The target was a DUF3509 domain-containing protein from Deinococcus, possibly a single domain of a larger chain.

Target sequence: MDMATFRHQVELADFPAGVEVSAHPEGQGWRLRAQGGSGGLELLLTDGAADMYGDAPAVSAALSQLRRQALAGLPDAHPDGTLERLVFVAD

The site combined a helical face with a neighbouring strand and loops. The binder was a 120-residue nanobody, numbered here sequentially along its chain rather than by an antibody scheme.

Starting binder: EVQLAESGGGLVEPGGSLRLSCAASGRTFGISSMGWGRQAPGKQRELVATIMSNGFKFYVDSVKGRFTISRDNAKNTVYLQMNSLKPEDTAVYYCNAILELGYNNPERSWGQGTQVTVSS

Computed backbone of the complex, before any changes:
Amino acid sequence: MDMATFRHQVELADFPAGVEVSAHPEGQGWRLRAQGGSGGLELLLTDGAADMYGDAPAVSAALSQLRRQALAGLPDAHPDGTLERLVFVAD
Amino acid sequence: EVQLAESGGGLVEPGGSLRLSCAASGRTFGISSMGWGRQAPGKQRELVATIMSNGFKFYVDSVKGRFTISRDNAKNTVYLQMNSLKPEDTAVYYCNAILELGYNNPERSWGQGTQVTVSS
Repeated sequence: MDMATFRHQVELADFPAGVEVSAHPEGQGWRLRAQGGSGGLELLLTDGAADMYGDAPAVSAALSQLRRQALAGLPDAHPDGTLERLVFVAD
Repeated sequence: EVQLAESGGGLVEPGGSLRLSCAASGRTFGISSMGWGRQAPGKQRELVATIMSNGFKFYVDSVKGRFTISRDNAKNTVYLQMNSLKPEDTAVYYCNAILELGYNNPERSWGQGTQVTVSS
């Protein structure tokens, strides 16, 4: 995944103020993260989903879901400090 | 305003299956996603599964491969097929929908919940 393209797609998604969005490599894919306040949400974008839908459409769908969750209220972090994680399923 | 009605909860043995349903009625135009959350006693509500209007599906890790979310667009109904149930899945399961009311104005609605109990 090209980080310049990722940053452009984050700008287009227009996340609410106070929400930080990042991407981190993770095994067979990318862990996308939206954080704000005492909570956040992660979304695992697998290489399989990116291969099935194409990188740009898959990233756009993942960011759209993260943004919807952020606007509707991010879940609180777990007691151990970890965030809720969703997996984008390519089936 | 949208109303969400869950059904299908119950008592089941470990390894069993249940199928939850959630029908949306009222102002259903603009629903961009529907899904399920759950809350066990003494714990915070957590996400379980979400399906977007275009069919993309997202699951929490702990249920991936065991639960399947699906949607009947003609009926504005979302389903959660729960297989290989474990005692840890015991919770009240809540349907939710996100409506797009305008730019940067999504509204989440929750149903009243249906109890799922997995116990021997």

At the start, the binder's CDR2 ran alongside target Val87 and Val89, pairing backbone to backbone and setting aromatic side chains near Phe88. CDR1 and CDR3 met the helical stretch from target Arg67 to Ala72. All structures and binding changes below came from computational prediction, and none was measured. Each mutation was made in the best design so far, the current lead, and judged against it.

## Mutant 1: CDR3 position 104

With serine in place of binder Asn104, predicted binding held steady versus the starting design, which remained the lead. Asparagine had hydrogen-bonded to target Arg67, whereas the shorter serine found no lasting partner. Binder Tyr103 also lost its hydrogen bond to target Asp14, while binder Glu100 gained packing against Arg68. The lost bonds were apparently dispensable or offset.

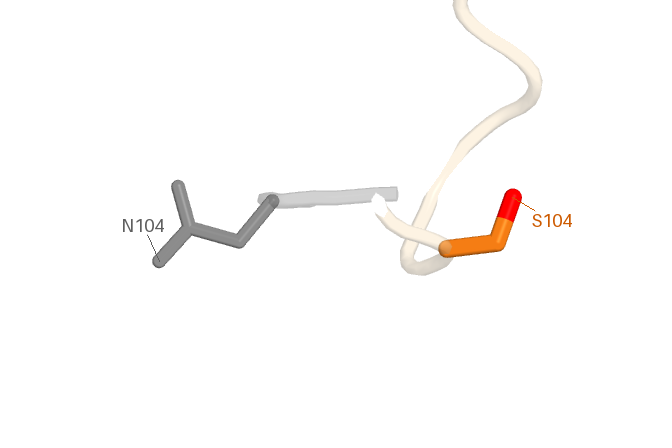
Serine in place of Asn104, with the old binder overlaid on the new pose and no target residue near enough to draw; close-ups show old side chains in gray, new ones in orange and target residues in blue. In every panel, a dashed line is a polar contact in that particular model; a bond that most other predictions lack is treated as absent in the text.

## Mutant 2: CDR2 position 59

The binder with arginine in place of Tyr59 was predicted to outbind the current lead, and replaced it. The backbone hydrogen bond to target Val87 persisted, and the side chain now lay against Val87 as well as Val89, while binder Lys64 left Val87. Binder Thr50, Lys57 and Phe58 gained packing too. Arginine's flexible hydrocarbon stem may have fitted the valines better than a rigid ring.

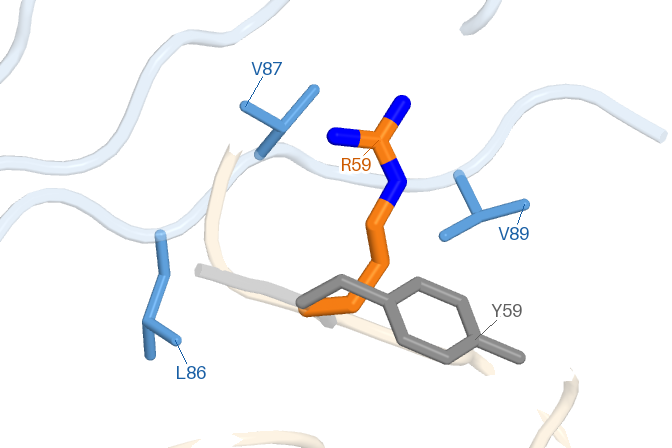
Arginine in place of Tyr59, with target Leu86, Val87 and Val89.

## Mutant 3: CDR1 position 33

The computed verdict on threonine in place of binder Ser33 was improved binding, and the mutation was carried forward. Serine had only grazed target Arg68, and threonine grazed both Arg68 and Gln65. Binder Thr50 and Phe58 lost their recently gained packing on target Gln65 and Ala62. These contacts did not explain the improvement, though the branched side chain might have steadied the loop.

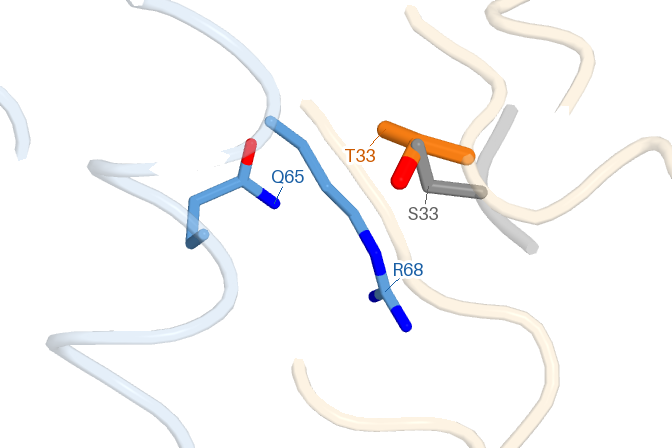
Threonine in place of Ser33, with target Gln65 and Arg68.

## Mutant 4: CDR2 position 57

The mutant with leucine in place of binder Lys57 seemed, in the model, to bind far less strongly than the current lead. Leucine kept both the backbone hydrogen bond and the packing with target Val89, and the only loss was binder Arg59's packing on Val87. That hardly accounted for so large a drop.

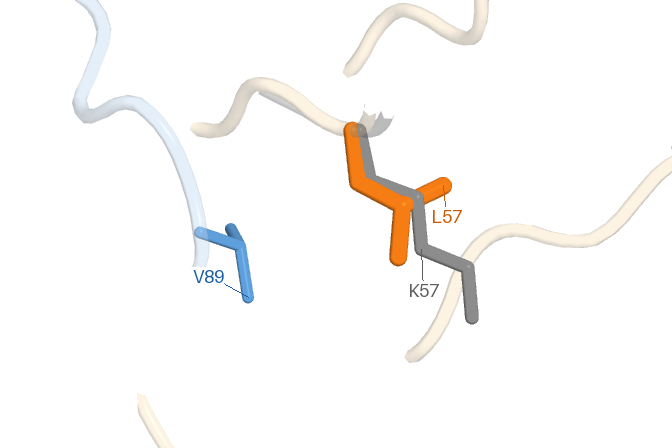
Leucine in place of Lys57, with target Val89.

## Mutant 5: CDR2 position 59

Phenylalanine in place of binder Arg59 disfavored predicted binding. The ring kept the backbone bond to target Val87 but packed only on Val89, as tyrosine had. Binder Lys64 returned to Val87, and Lys57 lost its packing on Val89. A stiff aromatic side chain again appeared less suited to this stretch than arginine.

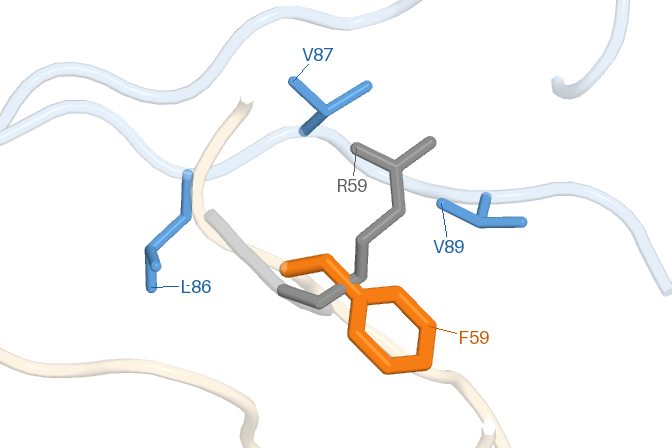
Phenylalanine in place of Arg59, with target Leu86, Val87 and Val89.

## Mutant 6: CDR2 position 59

With glycine in place of binder Arg59, modelled binding deteriorated versus the current lead. The backbone hydrogen bond to target Val87 survived, but no side chain remained to cover either valine. Backbone pairing alone was evidently not enough, and glycine's flexibility may also have loosened the strand.

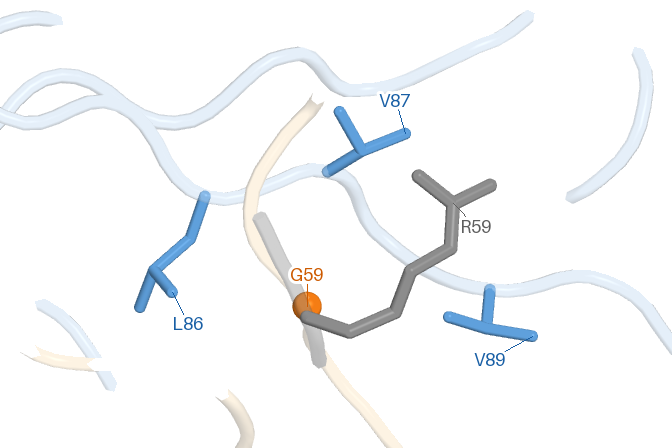
Glycine in place of Arg59, with target Leu86, Val87 and Val89.

## Mutant 7: CDR2 position 59

The binder with methionine in place of Arg59 roughly matched the current lead in predicted binding, so arginine stayed. Methionine kept the backbone bond and packed on target Val89, while binder Lys64 covered Val87. Phenylalanine had made similar contacts and fared worse, which suggested that a long, flexible side chain mattered here and a positive charge was optional.

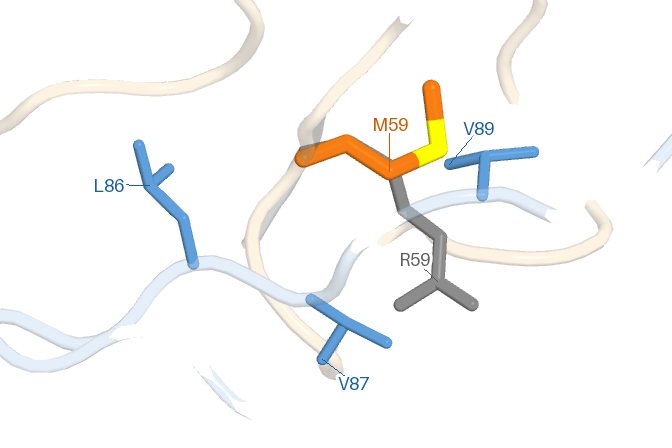
Methionine in place of Arg59, with target Leu86, Val87 and Val89.

## Mutant 8: CDR2 position 52

The predicted verdict on arginine in place of binder Met52 was greatly reduced binding. Methionine had sat lightly against target Ala61, Ser64, Gln65 and Arg68. The mutant could not be placed reliably on the target, so its contacts were unknown. A bulkier, positive group may have crowded the helix or been repelled by Arg68.

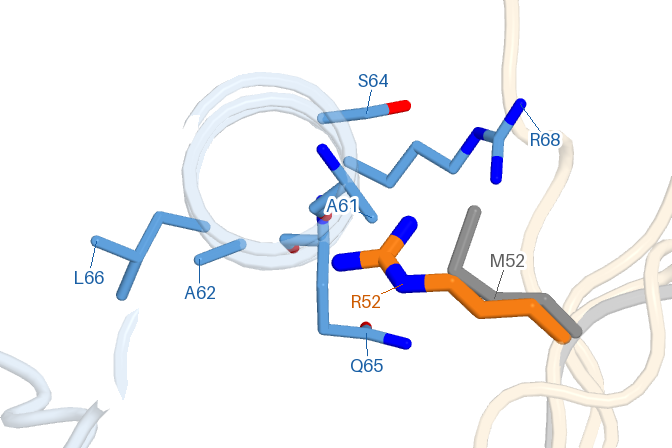
Arginine in place of Met52, overlaid on the earlier design's pose, with target Ala61, Ser64, Gln65 and Arg68 among the residues drawn.

## Mutant 9: CDR3 position 103

The mutant with arginine in place of binder Tyr103 appeared in the model to bind about as strongly as the current lead, and was not kept. A salt bridge to target Asp14 replaced tyrosine's hydrogen bond. The new residue also packed on target Arg67 and bonded to it through the backbone, but brought like charges together. Attraction and repulsion may have cancelled.

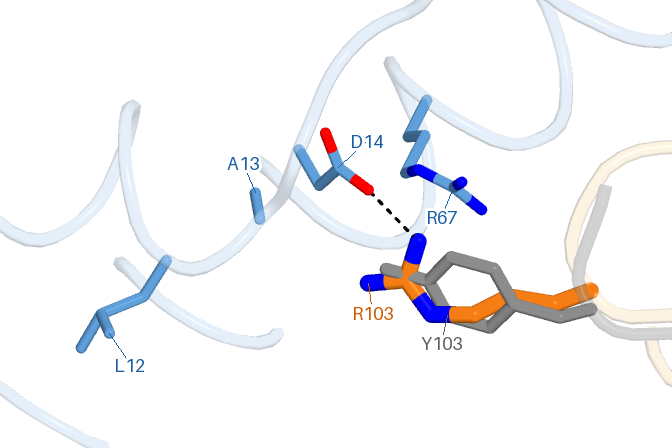
Arginine in place of Tyr103, with target Leu12, Ala13, Asp14 and Arg67.

## Mutant 10: CDR2 position 58

Isoleucine in place of binder Phe58 strongly disfavored predicted binding. The phenyl ring had nestled among target Leu43, Gln65, Leu86, Val87 and Phe88, a largely hydrophobic pocket between helix and strands. No trustworthy bound arrangement emerged for the mutant. Isoleucine, though hydrophobic, was probably too short and branched to fill that space.

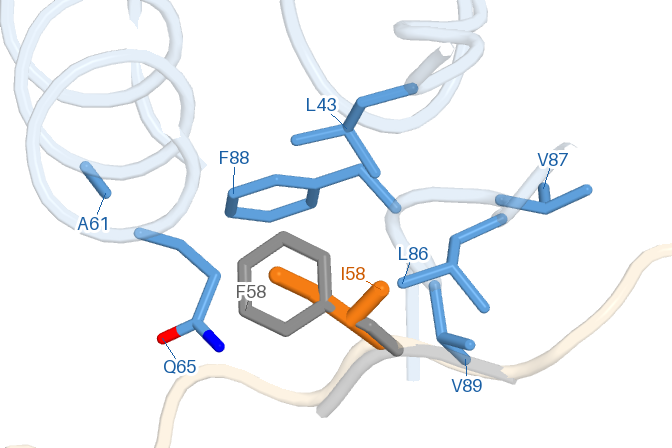
Isoleucine in place of Phe58, with the main target residues Leu43, Gln65, Leu86, Val87 and Phe88.

## Mutant 11: CDR3 position 104

With serine in place of binder Asn104, now in the updated lead, computed binding again held steady and asparagine stayed. The hydrogen bond to target Arg67 disappeared, as did binder Ser32's packing and Glu100's salt bridge with target Arg68. Binder Phe58 gained packing on Ala62. The repeated result suggested that Asn104 contributed little.

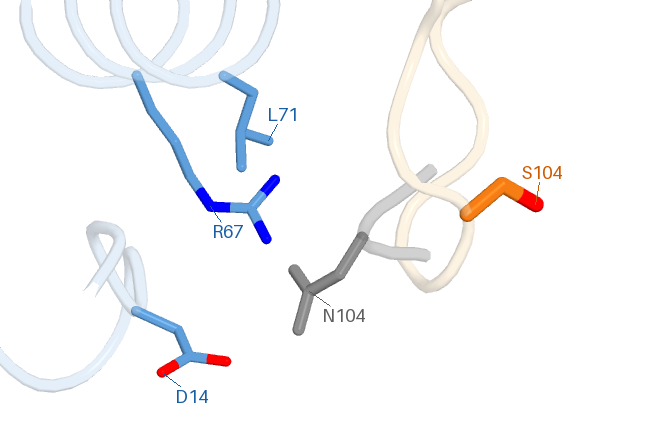
Serine in place of Asn104, with target Asp14, Arg67 and Leu71.

## Mutant 12: CDR2 position 58

The binder with tyrosine in place of Phe58 was predicted to underperform the current lead by a wide margin. Tyrosine touched the same target residues, and binder Met52 even gained packing on Gln65, so the contacts did not reveal the cause. The added hydroxyl may have been crowded or buried without a partner. Together with isoleucine, this pointed to a pocket selective for both shape and polarity.

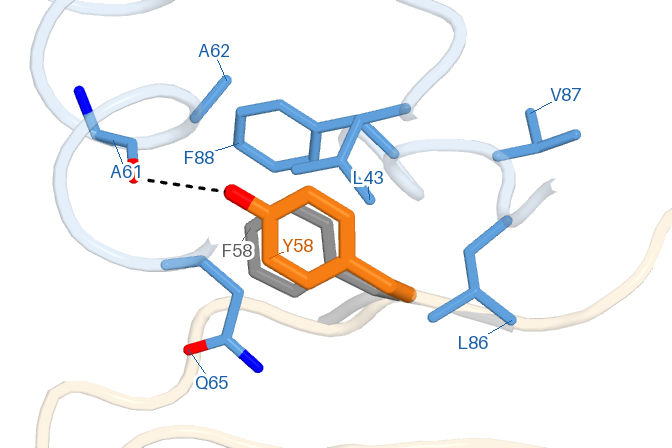
Tyrosine in place of Phe58, with the main target residues Leu43, Gln65, Leu86, Val87 and Phe88.

## Mutant 13: CDR3 position 98

The modelled verdict on threonine in place of binder Ile98 was reduced binding. Isoleucine had packed on target Arg68 and Ala72, but the smaller, polar threonine reached only Arg68. Binder Thr33 gained a hydrogen bond and packing with Arg68, while Ser32 and Glu100 lost their hold on it and Phe58 lost contact with Leu86. Hydrophobic bulk here may have helped seat the binder on the helix.

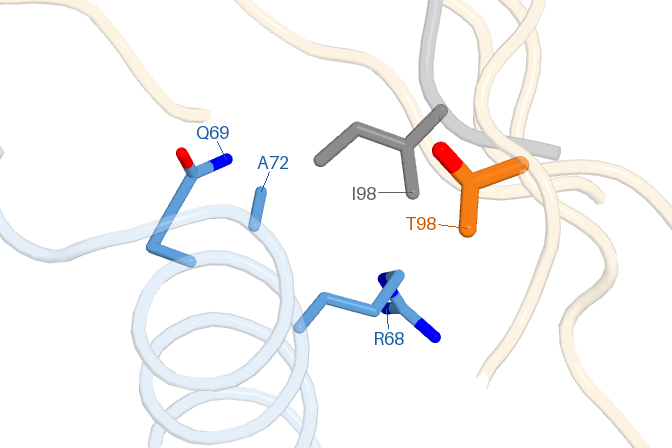
Threonine in place of Ile98, with target Arg68, Gln69 and Ala72.

## Mutant 14: CDR3 position 106

The mutant with alanine in place of binder Pro106 seemed, by prediction, to bind more strongly than the current lead, and took its place. Alanine packed on target Leu71 just as proline had. The gains lay elsewhere, with binder Met52 packing on target Gln65, Ile98 on Gln69 and Glu100 on Arg68. Removing proline's backbone constraint may have let CDR3 settle closer to the helix.

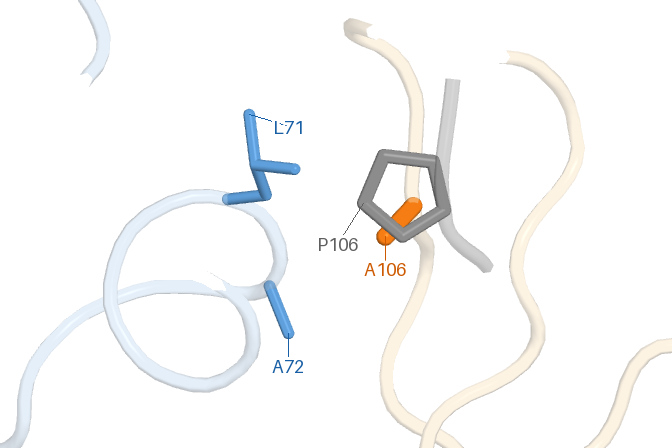
Alanine in place of Pro106, with target Leu71 and Ala72.

## Mutant 15: CDR3 position 100

Lysine in place of binder Glu100 heavily disfavored computed binding. Glutamate had packed against target Arg68 and formed a salt bridge with it, whereas the mutant had no dependable docked structure. Since mutant 11 had lost that bridge without penalty, placing a positive charge beside Arg68 was the likelier problem.

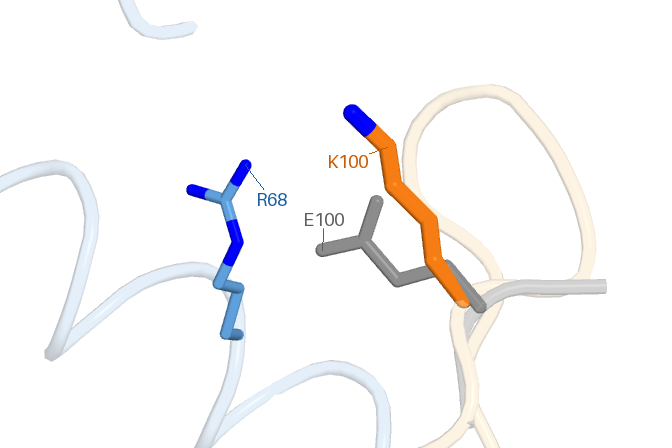
Lysine in place of Glu100, overlaid on the earlier design's pose, with target Arg68.

## Mutant 16: CDR2 position 56

With glutamate in place of binder Phe56, predicted binding deteriorated versus the current lead. The ring had packed on target Tyr53, Ala61 and Phe88, and glutamate retained only Phe88. A charged carboxylate was probably a poor substitute on this aromatic, hydrophobic patch.

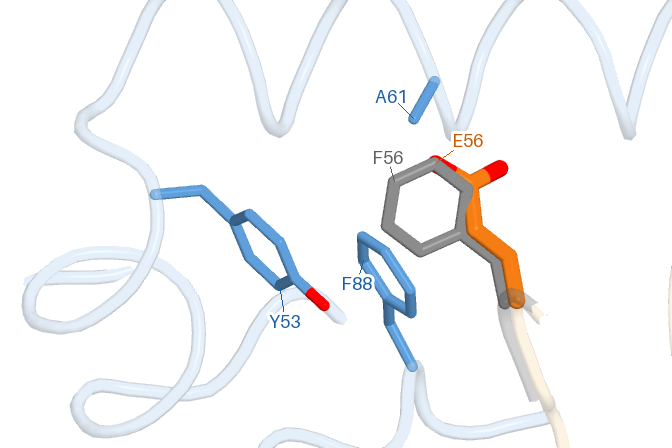
Glutamate in place of Phe56, with target Tyr53, Ala61 and Phe88.

## Mutant 17: CDR3 position 106

The binder with phenylalanine in place of Ala106 was predicted to roughly match the current lead, and alanine stayed. The ring extended the packing from target Leu71 to Arg68 and Ala72, but binder Glu100 lost its packing and salt bridge with Arg68. These changes may have balanced. Both small and large side chains were tolerated, consistent with proline's constraint having been the drawback.

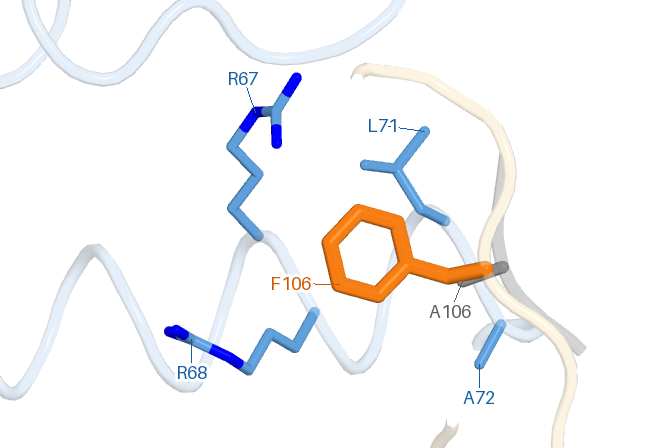
Phenylalanine in place of Ala106, with target Arg67, Arg68, Leu71 and Ala72.

## Mutant 18: CDR3 position 103

The computed verdict on isoleucine in place of binder Tyr103 was essentially unchanged binding, so tyrosine stayed. The hydrogen bond to target Asp14 and the packing on Asp14 and Arg67 vanished, leaving the backbone bond to Arg67. Binder Met52 and Glu100 also lost packing. With arginine tolerated as well, side-chain identity seemed to matter little here.

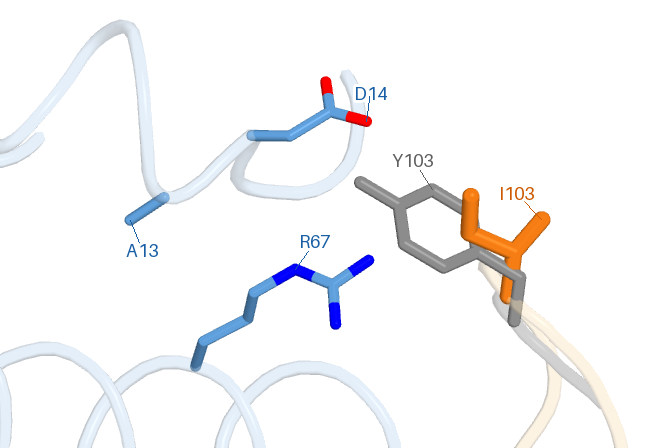
Isoleucine in place of Tyr103, with target Ala13, Asp14 and Arg67.

## Mutant 19: CDR2 position 56

The mutant with aspartate in place of binder Phe56 appeared in the model to bind less strongly than the current lead. Like glutamate, it kept target Phe88 but lost Tyr53 and Ala61. A new salt bridge from binder Lys57 to target Asp91 and extra packing by binder Met52 did not compensate, again suggesting a preference for nonpolar cover on this patch.

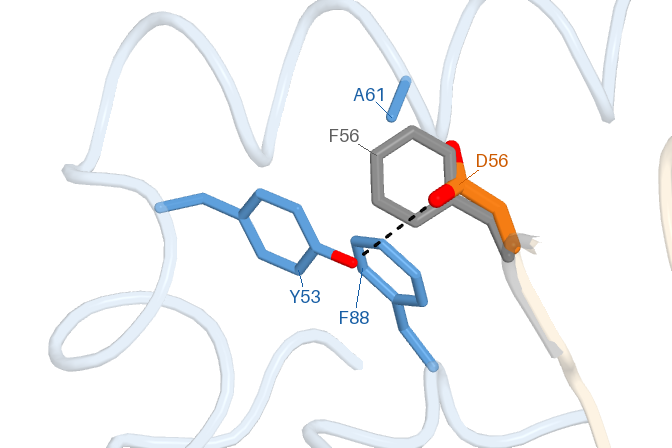
Aspartate in place of Phe56, with target Tyr53, Ala61 and Phe88.

## The final design and what the predictions favored

The best design was mutant 14, carrying threonine in place of Ser33, arginine in place of Tyr59 and alanine in place of Pro106. Its interface was confidently modelled, and its predicted binding was far better than that of the starting design.

Final binder: EVQLAESGGGLVEPGGSLRLSCAASGRTFGISTMGWGRQAPGKQRELVATIMSNGFKFRVDSVKGRFTISRDNAKNTVYLQMNSLKPEDTAVYYCNAILELGYNNAERSWGQGTQVTVSS

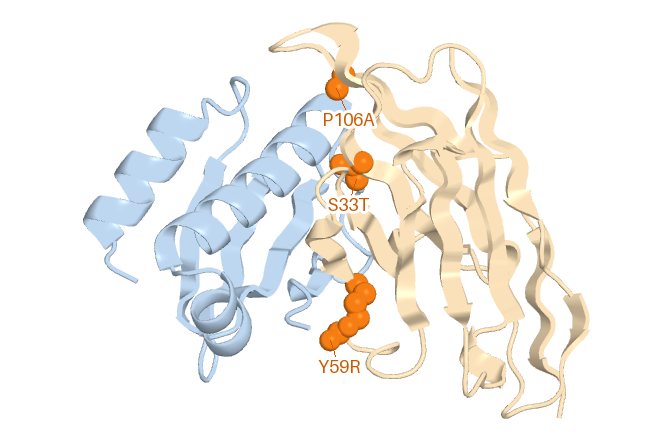
The final complex, with the target in pale blue, the binder in pale orange and the side chains that differ from the start as orange spheres.

The predictions favored an interface anchored by CDR2, with its backbone paired to target Val87 and Val89. They favored phenylalanine at binder position 58, in the pocket by target Leu43, Leu86 and Phe88, and at position 56, against Tyr53. Position 59 did best with a long, flexible side chain, arginine or methionine, and lysine was preferred to leucine at 57 for unclear reasons.

Along the target helix, the predictions favored hydrophobic Ile98 and acidic Glu100 facing Arg68, threonine over serine at binder position 33, and alanine or phenylalanine rather than proline at 106. Positions 103 and 104 tolerated the changes tried. The choices to avoid, by these predictions, were positive charges near target Arg68 at binder positions 52 and 100, acidic residues at 56, rings or glycine at 59, a small polar residue at 98, and even conservative replacements for Phe58.